The target is the molybdopterin synthase catalytic subunit from Actinomycetota.

Target sequence: MSAVKRAAVVDEPLDAASHSALVEGPGLGAVVTFCGVVRNHDQDRHVVRLDYEAHPTAETVLRRLVEDCLTRHPADAVAVSHRYGSLTVGDPAFVVAVSSAHRREAFDCAEAIVEVVKTELPMWKHQTFGDGTSEWVASA

Starting nanobody, numbered sequentially along the chain: EVQLQASGGGLVQAGGSLRLSCAASRSIDDILVAGWYRQAPGKQRELVASINFYGSTNYPDSVKGRFAISRDNAENTVYLQMNSLKPEDTAVYYCNTLWTGGENFWGQGTQVTVSS

Computed backbone of the complex, before any changes:
Amino acid sequence: MSAVKRAAVVDEPLDAASHSALVEGPGLGAVVTFCGVVRNHDQDRHVVRLDYEAHPTAETVLRRLVEDCLTRHPADAVAVSHRYGSLTVGDPAFVVAVSSAHRREAFDCAEAIVEVVKTELPMWKHQTFGDGTSEWVASA
Amino acid sequence: EVQLQASGGGLVQAGGSLRLSCAASRSIDDILVAGWYRQAPGKQRELVASINFYGSTNYPDSVKGRFAISRDNAENTVYLQMNSLKPEDTAVYYCNTLWTGGENFWGQGTQVTVSS
């Protein structure tokens, strides 16, 4: 059975608790959950919305990145999702849940996944600011 | 590294047209988003046109219907056609490209001046 319980790029709301539930199990004493949410601020500018777009390969790349992370930082179960589409302030954009017997392994794997996804997942976002201007930026 | 050469700016009368070009130093097949931004003195830089990997375009209301972005992958060039130009369109225009791998490149600015 694969340690990767979920690796998805979807246009539906994300829920951190459901990701934690996917990785729970008897004998797994640690669950680490990261939730990346849309902030109201970027580089001293007031952000009112984010529109994420994804390359057609994004979900395949996500699975590969997570599997590579598990090779370097073993853990018992992982669930990862990134949302695309229109998000507003406070919406979860990115959720990672990792479980293991002990906390160090879960922290190390979760951190590795968060960092590699932020740098390598082929997604981009359209930020709209309070003054009505906007820009496109690479993911994260 | 990708070099972007923006050109086509100049002085034009209100109601006139200009076509800006952004020539890339390598194939643009892998561009995720190409965009044109403008900045007038004392103002925030603003996006005025974008075209994404799927060919979908986006424009703010201030230029919608007057500006059109396009790309020519055979020529490695992104264009901005600007019609019905107004004095408030006066600005330095910059092209920007986001690439697979997360890299973000900017061209040199090209001045557009619209006289009344």

All structures and effects on binding described here are computed estimates, and none has been tested by experiment.

## Trial 1

L32F+L98K is predicted to diminish binding sharply relative to the starting design. Originally, binder Leu32 in CDR1 rests against target Trp124, and Leu98 in CDR3 against target Trp136 and Val137. The variant cannot be placed reliably on the target. A bulkier ring or a charge beside this hydrophobic surface could be responsible, but the swaps are not tested separately.

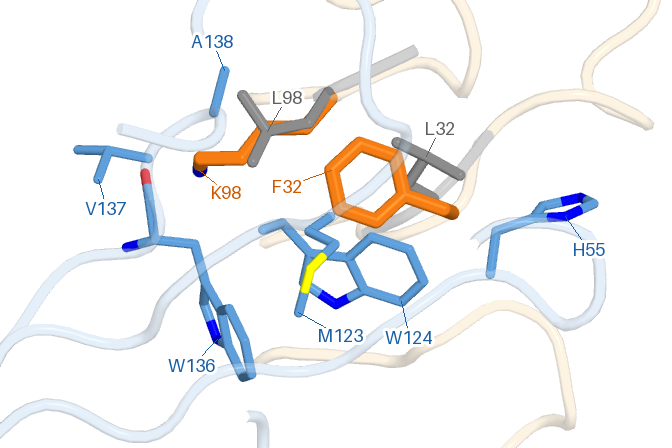
L32F+L98K overlaid on the earlier pose, with old side chains gray, new ones orange and target residues, including Trp124, Trp136 and Val137, blue. Only one of the repeated predictions is pictured each time, with dashes for its possible hydrogen bonds; some don't hold up in repeat predictions, and the text doesn't count them.

## Trial 2

V33I ranks far lower than the starting design. Binder Val33 in CDR1 touches both Trp124 and Trp136 of the target, whereas the isoleucine variant has no dependable binding pose. The swap adds only one carbon, which suggests that this site is sensitive to side-chain shape.

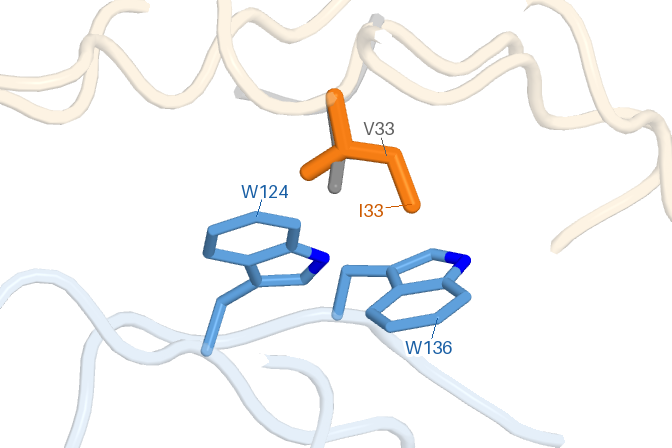
V33I overlaid on the earlier pose, beside target Trp124 and Trp136.

## Trial 3

L98T+G102Q is predicted to boost binding and becomes the best design so far. In CDR3, Gly102 only grazes target Ala138, but Gln102 lies against target Thr119 and Glu120 and hydrogen-bonds to the backbone of Leu121 and Met123. The smaller Thr98 trades target Trp136 and Val137 for Ala138.

The pose shifts, bringing binder Leu32, Val33 and Asn52 against target Pro122, Ala138 and Trp124, respectively. Framework Tyr37 loses its contacts with target Glu135 and Trp136, and framework Leu47 also leaves Trp136. A glutamine amide suits exposed backbone groups and may outweigh these losses, although neither swap can be credited alone.

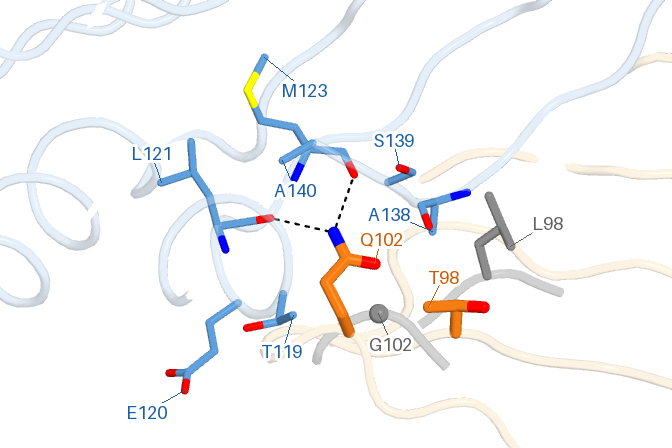
L98T+G102Q with target Thr119, Glu120, Leu121, Met123 and Ala138.

## Trial 4

With T100Y, predicted binding is much weaker than for the best design so far. Binder Thr100 in CDR3 makes only glancing contact with target His55 and Pro122, and the tyrosine variant yields no trustworthy pose. The contacts do not explain so large a loss.

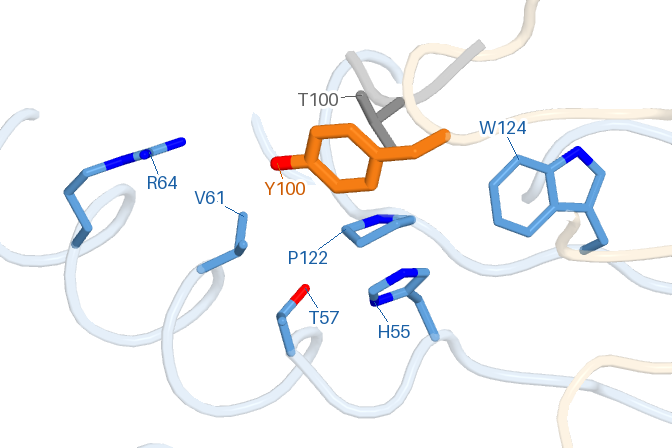
T100Y with target His55, Thr57, Val61 and Pro122.

## Trial 5

V33W+G101P ranks far worse, and its placement on the target is uncertain. Binder Val33 now sits against target Trp124, Trp136 and Ala138, where an indole may not fit. Binder Gly101 only brushes target Thr119 and Glu120, but proline could restrict the loop that presents Gln102. Either swap might account for the decline.

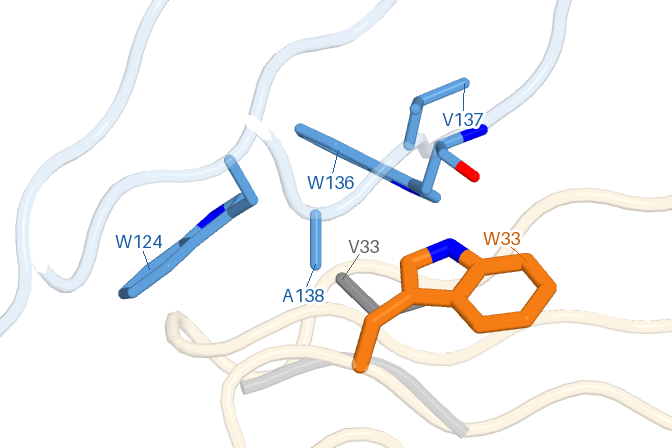
V33W overlaid on the earlier pose, among target Trp124, Trp136, Val137 and Ala138.

## Trial 6

V33L+Q102L leaves predicted binding essentially unchanged and is not carried forward. Binder Leu33 keeps the valine's contacts and adds target Val137. Binder Leu102 still meets target Thr119 and Glu120 but lacks the hydrogen bonds to the backbone. Elsewhere, binder Asn58 exchanges a hydrogen bond to target His126 for contact with Trp136. Added nonpolar contact may offset the lost polar bonds.

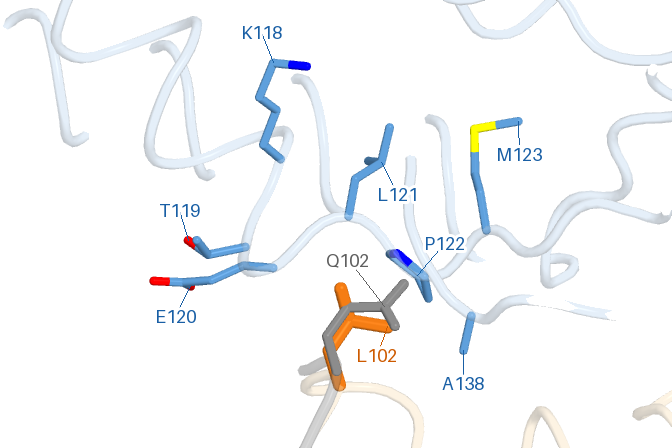
Q102L with target Thr119, Glu120, Leu121 and Met123.

## Trial 7

With N52H+F53Y, the modelled interaction gets much weaker. In CDR2, Asn52 hydrogen-bonds to target Glu53 and touches Trp124 and Trp136, while binder Phe53 lies against target His55, Pro56 and Trp124. No reliable pose emerges for the variant. Histidine may fit poorly in place of the compact amide, though its effect is not isolated.

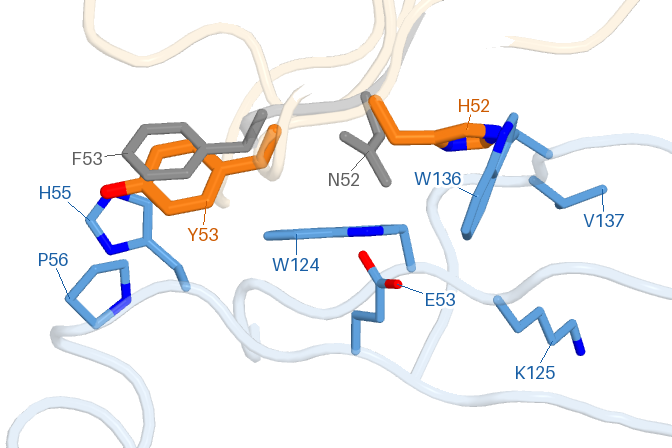
N52H+F53Y overlaid on the earlier pose, near target Glu53, His55, Trp124 and Trp136.

## Trial 8

V33I+F53R is predicted to diminish binding greatly, and the new contacts cannot be assigned. Both original binder residues, Val33 and Phe53, lean on target Trp124. V33I alone ranks far lower in the starting design and could suffice here, so the effect of replacing the phenyl ring with charged arginine remains unclear.

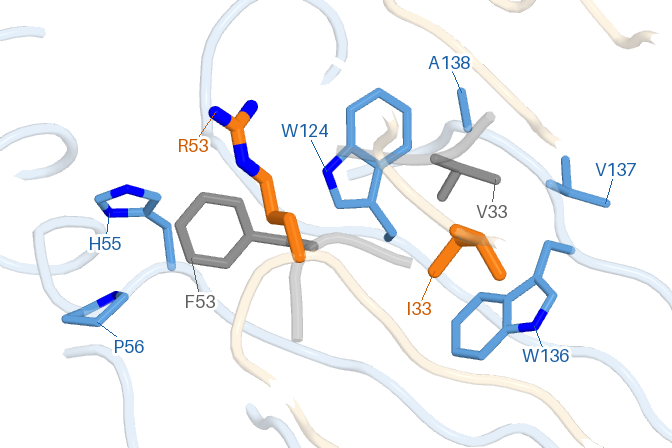
V33I+F53R with target His55, Pro56, Trp124 and Trp136.

## Trial 9

F53Y+N58R ranks lower than the best design so far. Binder Tyr53 retains the phenylalanine's contacts and adds a hydrogen bond to target His55. In CDR2, Asn58 hydrogen-bonds to target His126 and Ser134; Arg58 instead forms a salt bridge with target Glu53 and lies along His126 and Trp136.

The binder moves, restoring contacts of its Tyr37 and Ser50 with target Trp136 but losing those that its Leu32, Val33 and Asn52 gain in trial 3. The new polar contacts apparently do not repay these losses.

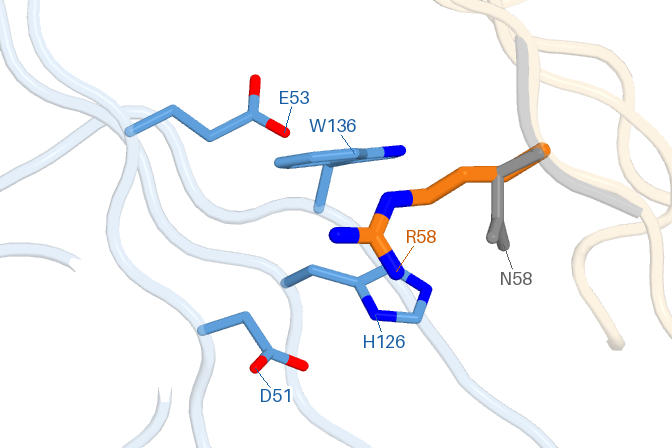
N58R, with the old binder overlaid on the new pose, near target Glu53, His126 and Trp136.

## Trial 10

For S56Q+T100S, predicted binding is far weaker, with no well-defined pose. Binder Ser56 in CDR2 sits against target Trp136, where the longer glutamine could be crowded. Binder Thr100 has only faint contacts with target His55 and Pro122 to lose, but a contribution from that swap cannot be excluded.

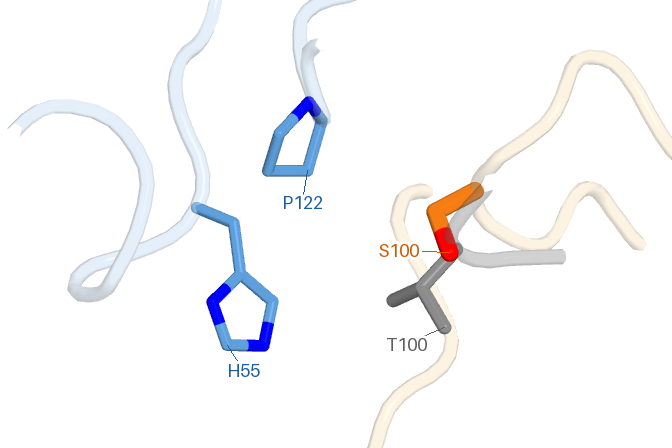
T100S with target His55 and Pro122.

## Trial 11

S50T ranks far worse. Binder Ser50 in CDR2 makes only marginal contact with target Trp136, and the variant cannot be positioned with confidence. Threonine keeps the hydroxyl, so its added methyl branch is the likely difficulty, whether near the tryptophan or within the nanobody itself.

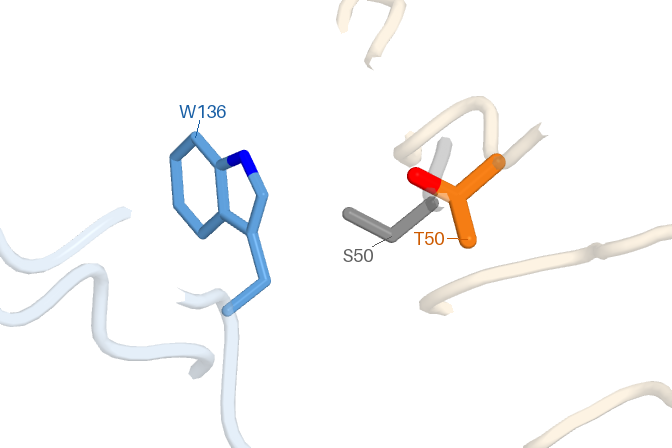
S50T beside target Trp136.

## Trial 12

With N58D, the modelled interaction gets stronger, and the swap joins L98T+G102Q in the best design so far. Binder Asp58 keeps hydrogen bonds to target His126 and Ser134, loses the one to the Ser134 backbone, and settles against Ser134 and Glu135.

Nearby, binder Ser50 gains a hydrogen bond to the backbone of target Trp136, binder Leu47 reaches target Glu135, and binder Val33 moves from target Ala138 to Val137. A carboxylate is a good acceptor for histidine and serine donors, and may tighten this region without adding bulk.

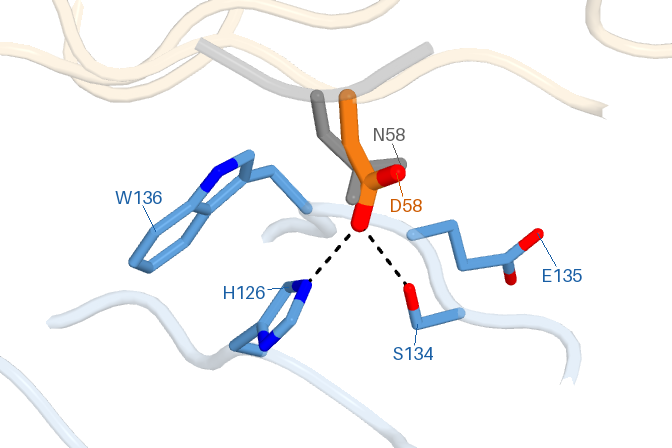
N58D with target His126, Ser134, Glu135 and Trp136.

## Trial 13

S50I is predicted to diminish binding severely and gives no credible pose. Binder Ser50 now both touches target Trp136 and hydrogen-bonds to its backbone. Isoleucine removes the hydroxyl and adds branched bulk. Together with S50T, this suggests that the position needs a small, unbranched side chain.

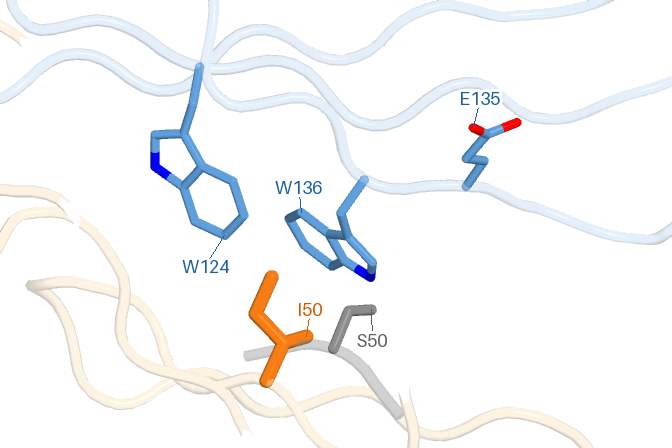
S50I with target Trp124, Glu135 and Trp136.

## Trial 14

T100L ranks about level with the best design so far and is not retained. Binder Thr100 scarcely reaches target His55, Glu120 and Pro122, whereas Leu100 makes fuller contact with His55 and Pro122. There appears to be room for a larger residue, but this extra contact brings no clear benefit.

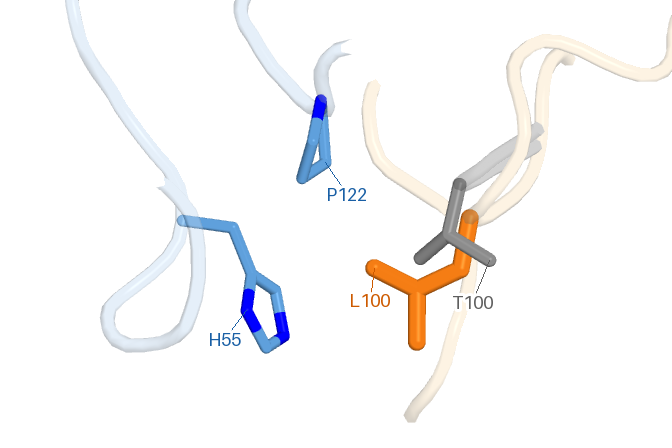
T100L with target His55 and Pro122.

## Trial 15

With L32W+Q102F, predicted binding is much weaker and the pose is unresolved. Binder Leu32 fits against target His55, Pro122 and Trp124, where tryptophan may be too large. Phenylalanine also cannot reproduce the side-chain hydrogen bonds from binder Gln102 to target Leu121 and Met123. Since trial 6 loses those bonds at no net cost, aromatic bulk at either site may matter more.

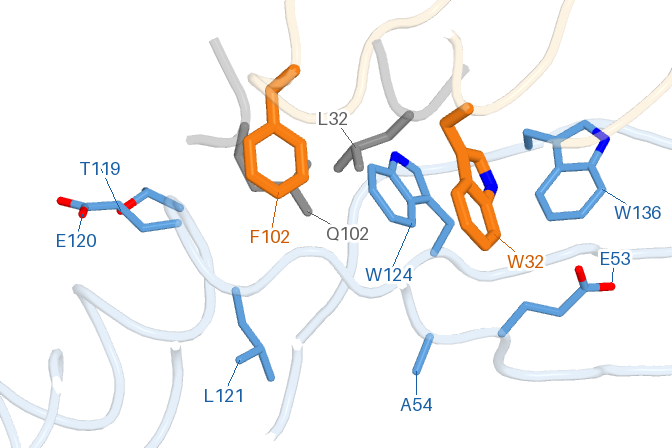
L32W+Q102F with target Thr119, Glu120, Leu121 and Trp124.

## Trial 16

T100Y is predicted to boost binding this time, and is added to the best design so far. Where threonine hardly reaches the target, binder Tyr100 lies against target His55, Val61 and Pro122 and hydrogen-bonds to Thr57. Binder Leu32 loses contact with target His55, and binder Phe53 with target Pro56.

Reaching the target's helical residues Thr57 and Val61 may give tyrosine its advantage over leucine. The same swap ranks far lower in trial 4, on a design that differs only in lacking N58D. Binder Asp58 may stabilize a pose that accommodates the ring, although the contacts do not establish this.

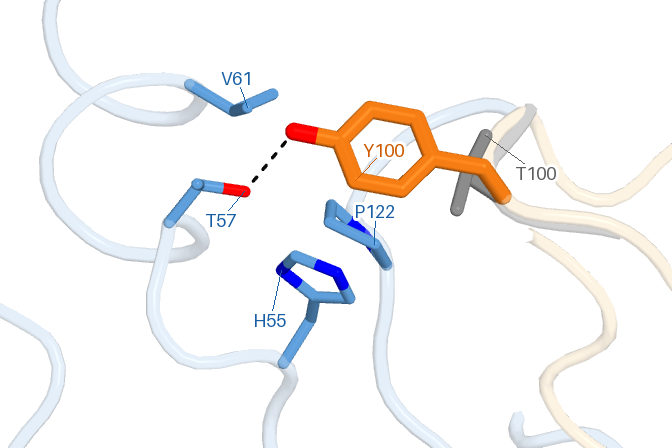
T100Y with target His55, Thr57, Val61 and Pro122.

## Trial 17

L32Y ranks far lower and is not kept. Binder Leu32 contacts target Pro122 and Trp124, while the variant has no reliable placement. This single swap agrees with the paired trials containing L32F and L32W, suggesting that aromatic rings fit poorly here.

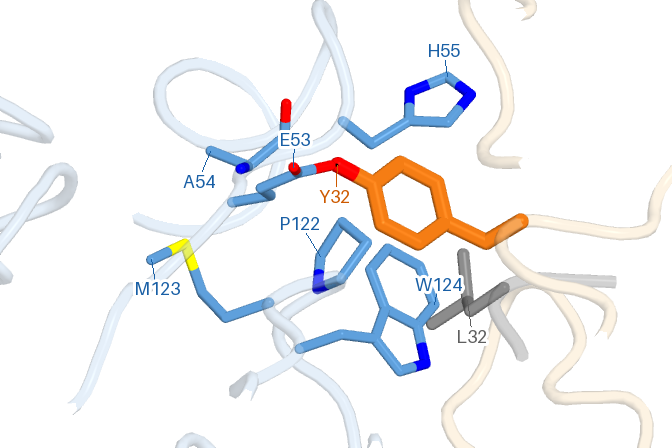
L32Y with target His55, Pro122 and Trp124.

## Final design and target preferences

The best design overall carries N58D+L98T+T100Y+G102Q. It ranks far higher than the starting nanobody, and its interface is predicted with confidence.

Final sequence: EVQLQASGGGLVQAGGSLRLSCAASRSIDDILVAGWYRQAPGKQRELVASINFYGSTDYPDSVKGRFAISRDNAENTVYLQMNSLKPEDTAVYYCNTTWYGQENFWGQGTQVTVSS

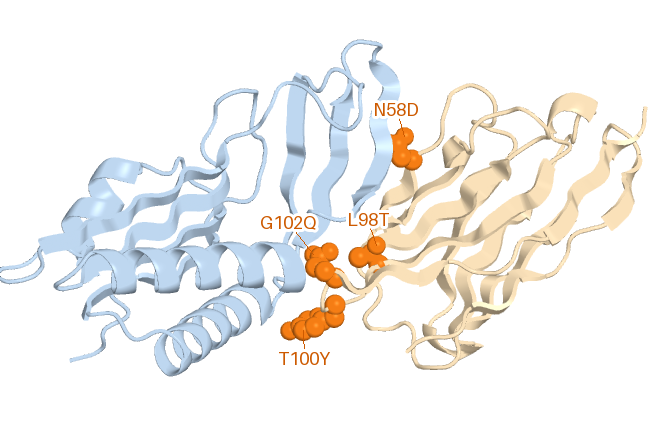
The final complex, with the target pale blue, the binder pale orange and side chains that differ from the start as orange spheres.

The predictions favor a binder that covers target Trp124 and Trp136 with closely fitting side chains: aliphatic Leu32 and Val33, small polar Ser50, Asn52 and Ser56, and aromatic Phe53 and Tyr54. Hydrogen bonds from binder Ser50, Asn52 and Tyr54 to the target's Trp136 backbone, Glu53 and Ala54 backbone, respectively, accompany this core.

Around it, they favor a short acceptor, aspartate, at binder position 58, facing target His126 and Ser134. Binder Thr98 and Gln102 are favored as a pair, with the threonine on target Ala138 and the glutamine bonded to the backbone of target Leu121 and Met123. Tyrosine at binder position 100 extends the interface to target Thr57 and Val61, but helps only in the design containing Asp58.

The predictions disfavor aromatic residues at binder position 32, isoleucine at 33 and branched residues at 50, while leucine at 33 is tolerated alongside Q102L. Swaps such as V33W, N52H, S56Q, N58R, L98K and G101P appear only in lower-ranking pairs, so the evidence against each is less direct.